This site posed a mixed chemical problem: acidic side chains lay around a patch of aromatic and aliphatic ones, so a binder had to cover nonpolar surface without leaving buried carboxylates short of partners. The target was a 4'-phosphopantetheinyl transferase domain-containing protein from Roseateles, possibly a single domain of it, and the binder was a nanobody.

Target sequence: MNTSALMPVLFWPTEAVDPCASVFVLALRLDAALPRPQARAQLRTALRAALAARLRLPAEGITLNAAPGQTPRLEGPGISPSIGLSFSHEAGLSLAAVNLLGPVGLDVVRDETPPDWQAVAQDYLGPQVAAVLQAQEFPAAWAAHEARLKFHGQALSEWQAEMAQPPWLAACHCQALHLPPGWVGSLALPAGQQVPGAASV

Starting nanobody: QVQLQESGGGLVQAGGSLRLSCAASGFTFKNGAMGWYRQAPGKEREFVAWIFHSGSTEYADSVKGRFTISRDNAKNTVYLQMNSLKPEDTAVYYCARGIYYRGIRKIVWGQGTQVTVSS

The predicted pose of the binder on its target:
Amino acid sequence: MNTSALMPVLFWPTEAVDPCASVFVLALRLDAALPRPQARAQLRTALRAALAARLRLPAEGITLNAAPGQTPRLEGPGISPSIGLSFSHEAGLSLAAVNLLGPVGLDVVRDETPPDWQAVAQDYLGPQVAAVLQAQEFPAAWAAHEARLKFHGQALSEWQAEMAQPPWLAACHCQALHLPPGWVGSLALPAGQQVPGAASV
Amino acid sequence: QVQLQESGGGLVQAGGSLRLSCAASGFTFKNGAMGWYRQAPGKEREFVAWIFHSGSTEYADSVKGRFTISRDNAKNTVYLQMNSLKPEDTAVYYCARGIYYRGIRKIVWGQGTQVTVSS
């Protein structure tokens, strides 16, 4: 197994955000039967607490706007408008990514390949990827694709030729998440931005 | 790519029977949900019957008790047995395969086969 750096995932409330981190991923383990609106509410509560600690701001001064169909945003006194947020929910696991330095995309999926994965890959990941992808690689490829879409603030759509072109493709890089067995996830960060704690000389 | 080819259509008298077949290719057949839709002239395409991987079935109210959907995974084929046919069943019948994944809801269609029920 390649030991390339995986993005650490902080399980709330037992793990604290590094006070020096410029990017972090917060996770909640939740009852798999919990309805999505309740999972969103619990994740928002946890994220506000983690951000209050990280930014050294009162939690009541942090406003999280996460309307459906819109990129989540932070607002409040002392809060930069360029801070990126991305959420992803899967049964039993809810994640929030924060990038204090710019945009971010995040996706988590079950590590299960659907029966029609080849048609989905052809239509959404593009013919070049679909031609070489193996069944067991599909969940990771999908998570990375969704993370890139969210990084660009784009809704899910069928593959477009521009997605293979450097302006879109090279704007970000994807990092696999360190998750428990049964889940696969990806984090998209601006090109040139390093993951905190990644290889430093 | 999934490719779907229907057969078994034709002309039949009211009260008669037909069996439609749909051969699927391009993927392993066994894990997909498949079904039948129909489109009469001047009307929108409408649901007829659906069969899930589990073997569970769904039918439109207008065909319940008269039509039976089944599948043969070894032959990559879905069947629609149509009994007690009525002139109102006259339509082009389309085989369909559903693709569902994380917000994707897509149907792949066959070319269609004509069914004509004479009074």
């Amino acid at each position: 197994m390649n030991t390339s750096a995986l993005m650490p995932v902080l399980f709330w409330p037992t793990e604290a955000v590094d006070p020096c981190a410029s990017v972090f991923v917060l996770a909640l383990r939740l009852d798999a039967a919990l309805p999505r609106p309740q999972a969103r509410a619990q994740l928002r509560t946890a994220l506000r607490a983690a951000l209050a600690a990280r930014l050294r701001l009162p939690a009541e001064g942090i406003t999280l706007n996460a309307a459906p169909g819109q990129t989540p945003r932070l607002e409040g006194p002392g809060i930069s408008p360029s801070i990126g947020l991305s959420f992803s929910h899967e049964a039993g696991l809810s994640l929030a990514a924060v990038n204090l330095l710019g945009p971010v995309g995040l996706d988590v999926v079950r590590d299960e390949t659907p029966p029609d994965w080849q048609a989905v890959a052809q239509d959404y990941l593009g013919p070049q990827v679909a031609a070489v992808l193996q069944a067991q690689e599909f969940p990771a490829a999908w998570a990375a694709h969704e993370a890139r879409l969210k990084f660009h603030g784009q809704a899910l759509s069928e593959w477009q030729a521009e997605m293979a072109q450097p302006p879109w493709l090279a704007a970000c890089h994807c990092q696999a998440l360190h998750l428990p067995p049964g889940w696969v996830g990806s984090l998209a960060l601006p090109a040139g931005q390093q993951v905190p704690g990644a290889a430093s000389v | 790519q999934v490719q779907l080819q229907e057969s078994g259509g034709g002309l039949v008298q009211a009260g008669g029977s037909l069996r439609l077949s749909c051969a699927a290719s391009g993927f392993t057949f066994k894990n997909g949900a498949m079904g039948w839709y129909r489109q009469a002239p001047g009307k929108e395409r409408e649901f007829v019957a659906w069969i899930f991987h589990s073997g569970s079935t769904e039918y439109a109210d207008s065909v319940k008790g008269r039509f039976t959907i089944s599948r043969d995974n070894a032959k990559n084929t879905v069947y629609l047995q149509m009994n007690s046919l009525k002139p109102e069943d006259t339509a082009v019948y389309y085989c369909a395969r559903g693709i569902y994944y994380r917000g994707i809801r897509k149907i792949v269609w066959g070319q269609g086969t004509q069914v004509t029920v004479s009074s």

Residues are numbered sequentially along each chain, not by an antibody scheme. The starting design, which served as the first lead, met the target mainly through its CDR3 loop, with some contact from CDR1. Every structure here, like every gain, loss or absence of change, was estimated by computation rather than measured.

## Trial 1: position 104

The first mutation put proline in place of Ile104, a CDR3 residue that rested against the target's Tyr124 and Trp142. Predicted affinity fell, and the variant could not be placed reliably on the target. Proline restricts the backbone and lacks isoleucine's reach, either of which may have spoiled the fit against those rings.

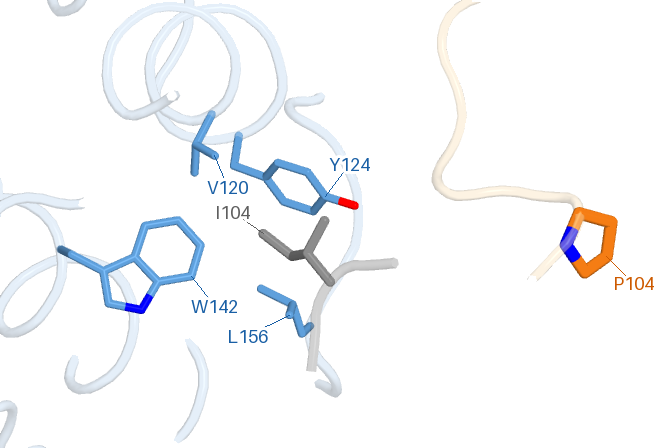
Proline (orange) in place of Ile104 (gray), laid onto the earlier design's pose, with target Val120, Tyr124, Trp142 and Leu156 in blue. Dashes in these pictures mark polar contacts in a single prediction; a bond that most other predictions lack is treated as absent in the text.

## Trial 2: position 103

Next came arginine in place of Gly103, which had no consistent contact with the target. The variant came out far ahead in the prediction and became the current lead. Arg103 formed a salt bridge with target Glu146, probably the main source of the gain.

Other contacts shifted too. The binder's Asn31 gained a hydrogen bond to the backbone of target Pro115, its His53 settled against that proline, and its Ile104 reached target Leu156. Meanwhile, binder Phe27 and Ile99 lost touch with target Gln118 and Asp116, respectively.

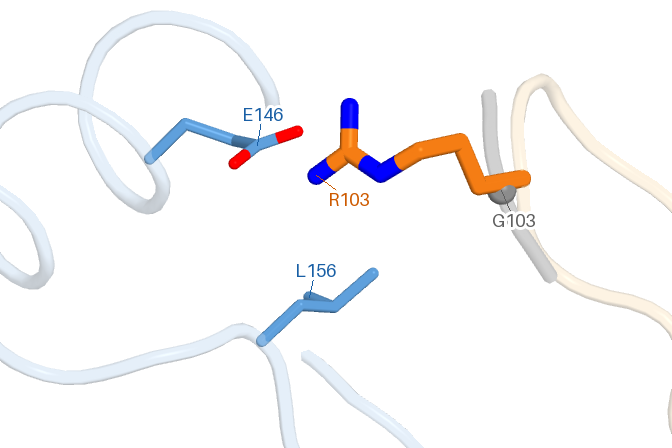
Arginine in place of Gly103, with target Glu146 and Leu156.

## Trial 3: positions 53 and 101

This trial combined tyrosine in place of His53 with phenylalanine in place of Tyr101. His53, in CDR2, lay against target Pro115, while Tyr101 nestled among target Pro114, Val120, Phe138 and Trp142. The pair was predicted to impair binding severely, and no dependable binding arrangement emerged. Extra bulk at 53 or the missing hydroxyl at 101 could have been responsible, but the trial could not separate them.

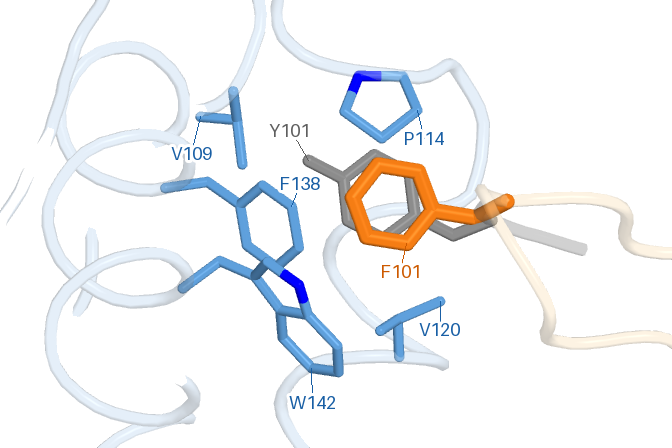
Phenylalanine in place of Tyr101, with target Pro114, Val120, Phe138 and Trp142.

## Trial 4: positions 32 and 33

CDR1 received alanine in place of Gly32 and proline in place of Ala33. Gly32 only grazed target Asp116, and Ala33 had no lasting contact. Predicted affinity rose, and both mutations joined the current lead. The new residues merely brushed Asp116, so contacts did not explain the gain. Both restrict the backbone and may have steadied the loop, though neither could be credited alone.

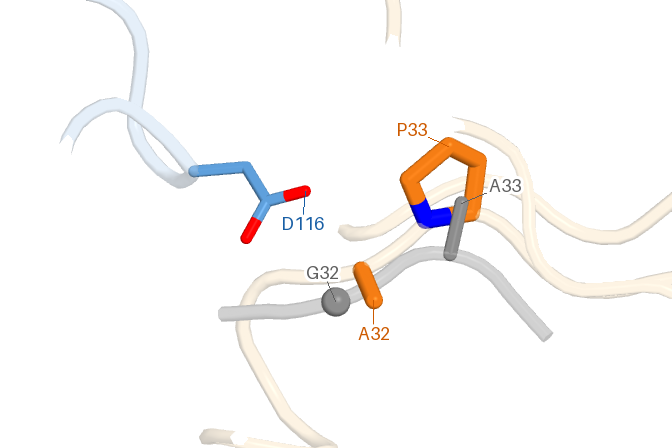
Alanine and proline in place of Gly32 and Ala33, with target Asp116.

## Trial 5: position 106

Arginine was tried in place of Lys106, which formed salt bridges from CDR3 to target Asp123 and Glu158 and also leaned on the latter. The mutation was expected to reduce affinity, so lysine stayed. Yet arginine kept those interactions and added contact with target Tyr124, leaving the loss unexplained. Its broad guanidinium group may have fitted less comfortably than lysine's compact amine.

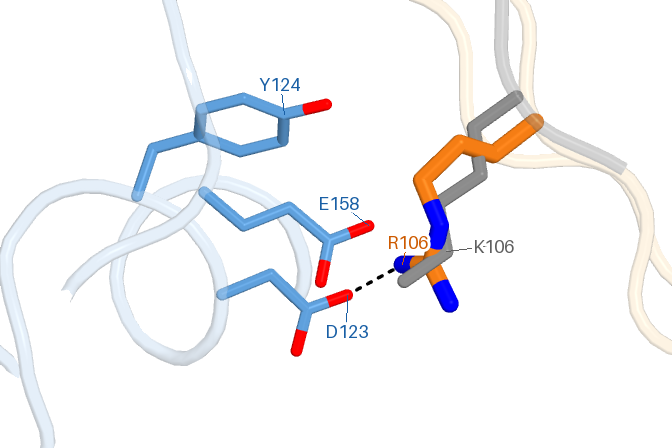
Arginine in place of Lys106, with target Asp123, Tyr124 and Glu158.

## Trial 6: position 101

Serine went in place of Tyr101, whose ring lay in the target's nonpolar cluster of Pro114, Val120, Phe138 and Trp142. Predicted affinity fell sharply, and the modelled complex became uncertain. Serine has a hydroxyl but no ring, and probably left most of that surface uncovered.

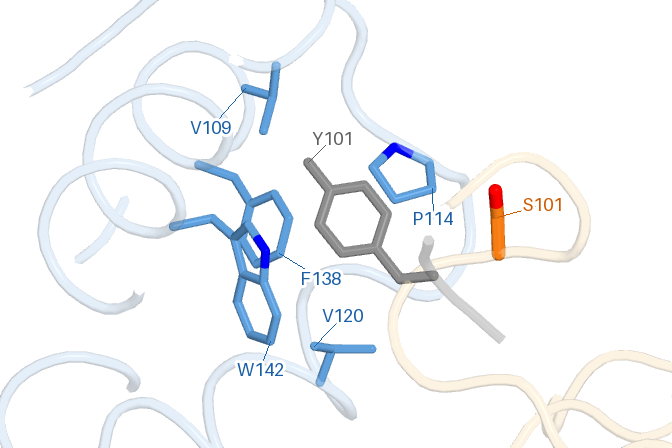
Serine in place of Tyr101, with target Val109, Pro114, Val120, Phe138 and Trp142.

## Trial 7: position 102

This mutation put asparagine in place of Arg102. The CDR3 arginine formed salt bridges with target Glu90, Asp107 and Glu146, hydrogen-bonded to the backbone of Val108 and lay along Val109. The variant came out far behind the current lead in the prediction.

Asn102 managed only a hydrogen bond to Glu146, and binder Ile104 and Lys106 lost their packing against target Leu156 and Glu158, respectively. A short, neutral amide apparently could neither span this acidic region nor offset its charge.

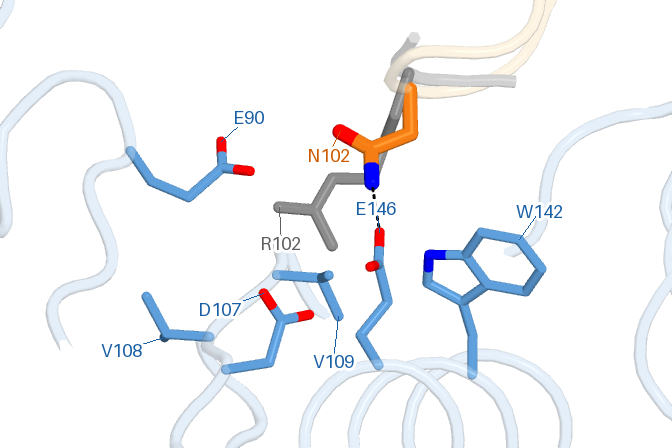
Asparagine in place of Arg102, with target Glu90, Asp107, Val108, Val109 and Glu146.

## Trial 8: position 101

Leucine in place of Tyr101 offered an aliphatic side chain to the tyrosine's target neighbors, Pro114, Val120, Phe138 and Trp142. It was expected to reduce affinity greatly, and no trustworthy placement was found. Hydrophobicity alone seemed insufficient, perhaps because a shorter, branched group cannot meet proline and aromatic rings as tyrosine does.

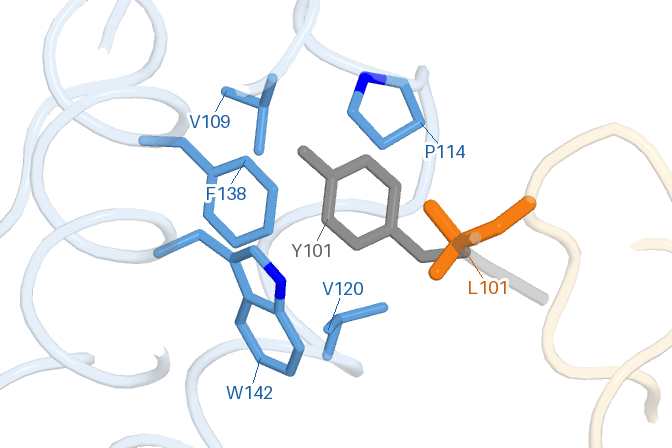
Leucine in place of Tyr101, laid onto the earlier design's pose, with target Pro114, Val120, Phe138 and Trp142.

## Trial 9: positions 102 and 103

Tyrosine in place of Arg102 was paired with threonine in place of Arg103. Both arginines engaged target Glu146, and Arg102 also reached Glu90 and Asp107. Predicted affinity fell steeply, with the nanobody's position left unresolved. Removing both positive charges probably deprived those carboxylates of partners, although each mutation's share remained unknown.

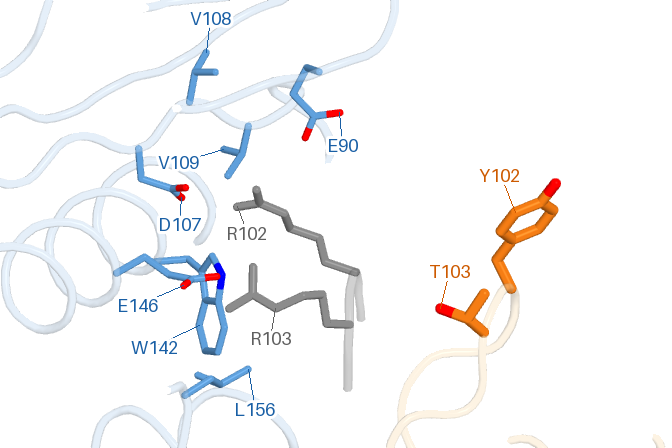
Tyrosine and threonine in place of Arg102 and Arg103, laid onto the earlier design's pose, with target Glu90, Asp107, Glu146 and Leu156.

## Trial 10: positions 101 and 102

This variant carried phenylalanine in place of Tyr101 and tyrosine in place of Arg102, residues that faced the target's nonpolar cluster and its acids around Asp107, respectively. Together they were predicted to impair binding badly, and the model gave no reliable contacts. Given trial 7, losing the arginine could have sufficed, so the effect of phenylalanine itself stayed open.

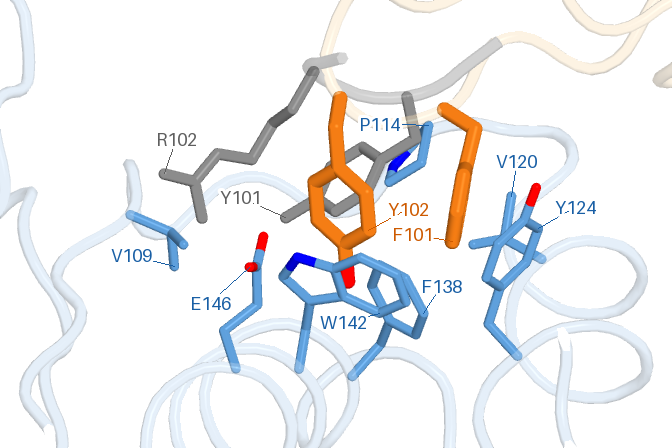
Phenylalanine and tyrosine in place of Tyr101 and Arg102, with target Val109, Val120, Phe138, Trp142 and Glu146.

## Trial 11: position 97

At the base of CDR3, leucine went in place of Arg97, the salt-bridge partner of target Asp116. In the prediction, this design came out far behind and lacked a well-defined binding mode. Leucine cannot pair with a carboxylate, and the lost bridge may also have helped to orient the loop.

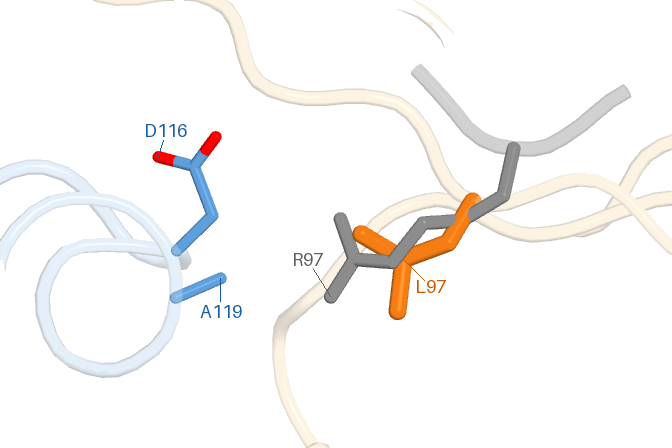
Leucine in place of Arg97, with target Asp116 and Ala119.

## Trial 12: position 101

Asparagine was tested in place of Tyr101, amid target Pro114, Val120, Phe138 and Trp142. A large fall in predicted affinity followed, without a credible model of the complex. A small polar amide is costly to bury and, like serine and leucine, probably could not fill the space that tyrosine occupied.

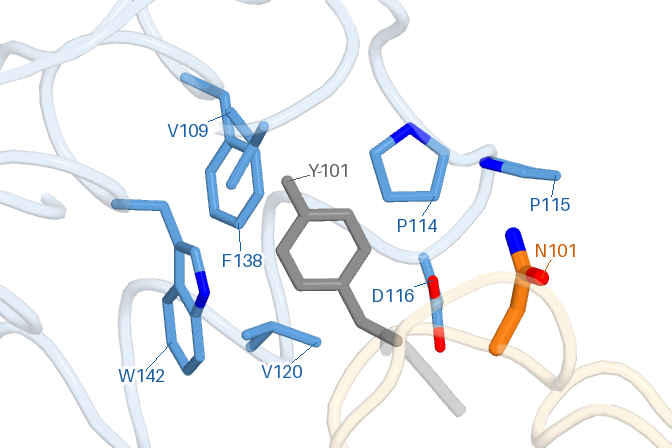
Asparagine in place of Tyr101, with target Pro114, Asp116, Val120, Phe138 and Trp142.

## Trial 13: position 102

Here leucine stood in place of Arg102, which lay along target Val109 while pairing with Glu90, Asp107 and Glu146. The mutation was predicted to impair binding strongly, and the bound geometry was left in doubt. Leucine can mimic part of arginine's nonpolar stem, so the result suggested, as asparagine had, that reach and a charged tip mattered.

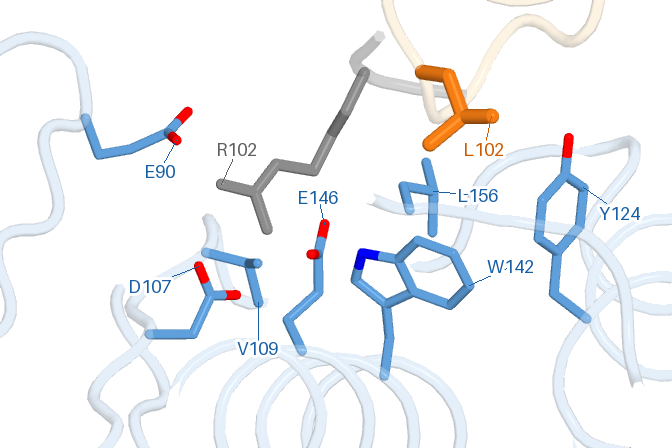
Leucine in place of Arg102, with target Glu90, Asp107, Val109 and Glu146.

## Trial 14: position 100

Phenylalanine in place of Tyr100 removed the hydroxyl from a CDR3 residue that made only glancing contact with target Val120. This was expected to enhance affinity, and the variant became the current lead. Phe100 touched Val120 just as lightly, so the contacts offered no explanation. A change in solvation or in the loop's own packing was possible.

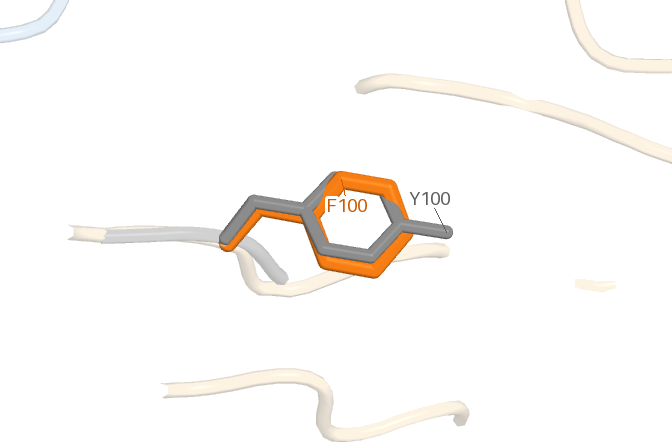
Phenylalanine in place of Tyr100, with no target residue near enough to be drawn.

## Trial 15: position 99

Glutamate was put in place of Ile99, which in the current lead sat against Ala119 and Val120 on a target helix. Predicted affinity fell a long way, no convincing complex emerged, and isoleucine was retained. The mutation probably set a negative charge against nonpolar surface, where target Asp116 and Asp123 could also have repelled it.

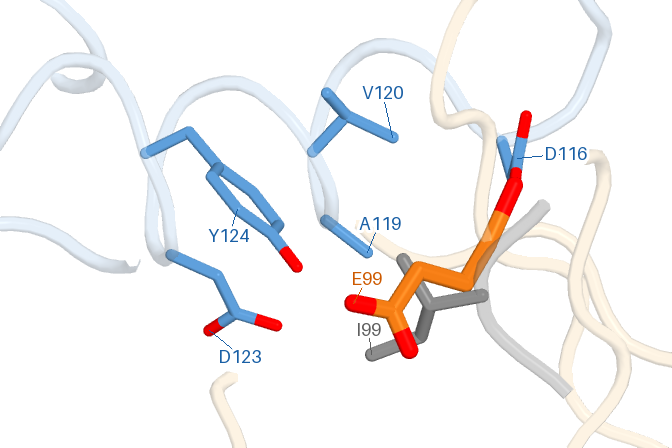
Glutamate in place of Ile99, with target Asp116, Ala119, Val120, Asp123 and Tyr124.

## What the target wanted

The best design of the series came from trial 14 and finished far ahead of the start in the prediction. It carried alanine in place of Gly32, proline in place of Ala33, phenylalanine in place of Tyr100 and arginine in place of Gly103.

Final nanobody: QVQLQESGGGLVQAGGSLRLSCAASGFTFKNAPMGWYRQAPGKEREFVAWIFHSGSTEYADSVKGRFTISRDNAKNTVYLQMNSLKPEDTAVYYCARGIFYRRIRKIVWGQGTQVTVSS

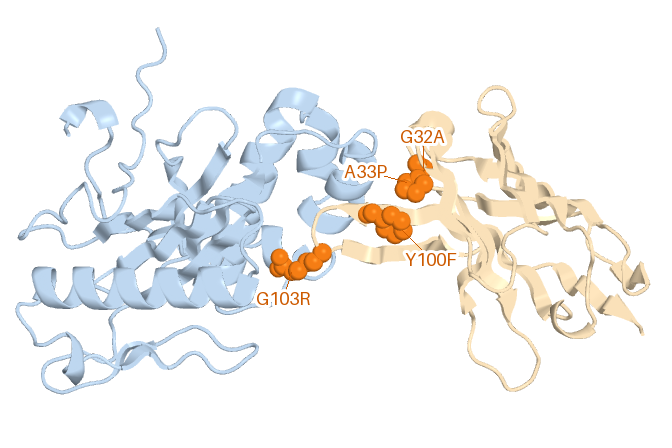
The final complex, with the target pale blue, the binder pale orange and side chains that differ from the start as orange spheres.

The predictions favored a CDR3 that interleaved positive and nonpolar side chains. Among the charged positions, they preferred arginine at 97 for target Asp116, arginine at 102 for Glu90, Asp107 and Glu146, arginine at 103 for Glu146, and lysine at 106 for Asp123 and Glu158. For packing, they favored isoleucine at 99 against target Ala119 and Val120, tyrosine at 101 in the cluster around Phe138, and isoleucine at 104 against Tyr124, Trp142 and Leu156. Outside CDR3, binder Asn31 and His53 met target Pro115. Binder Phe100 and the pair Ala32 and Pro33 were also preferred, despite little direct contact.

The predictions argued against neutral residues at 97 or 102, smaller nonaromatic side chains at 101, an acid at 99 and proline at 104. Even arginine at 106 was disfavored, which suggested that this site required a match in shape as well as in charge.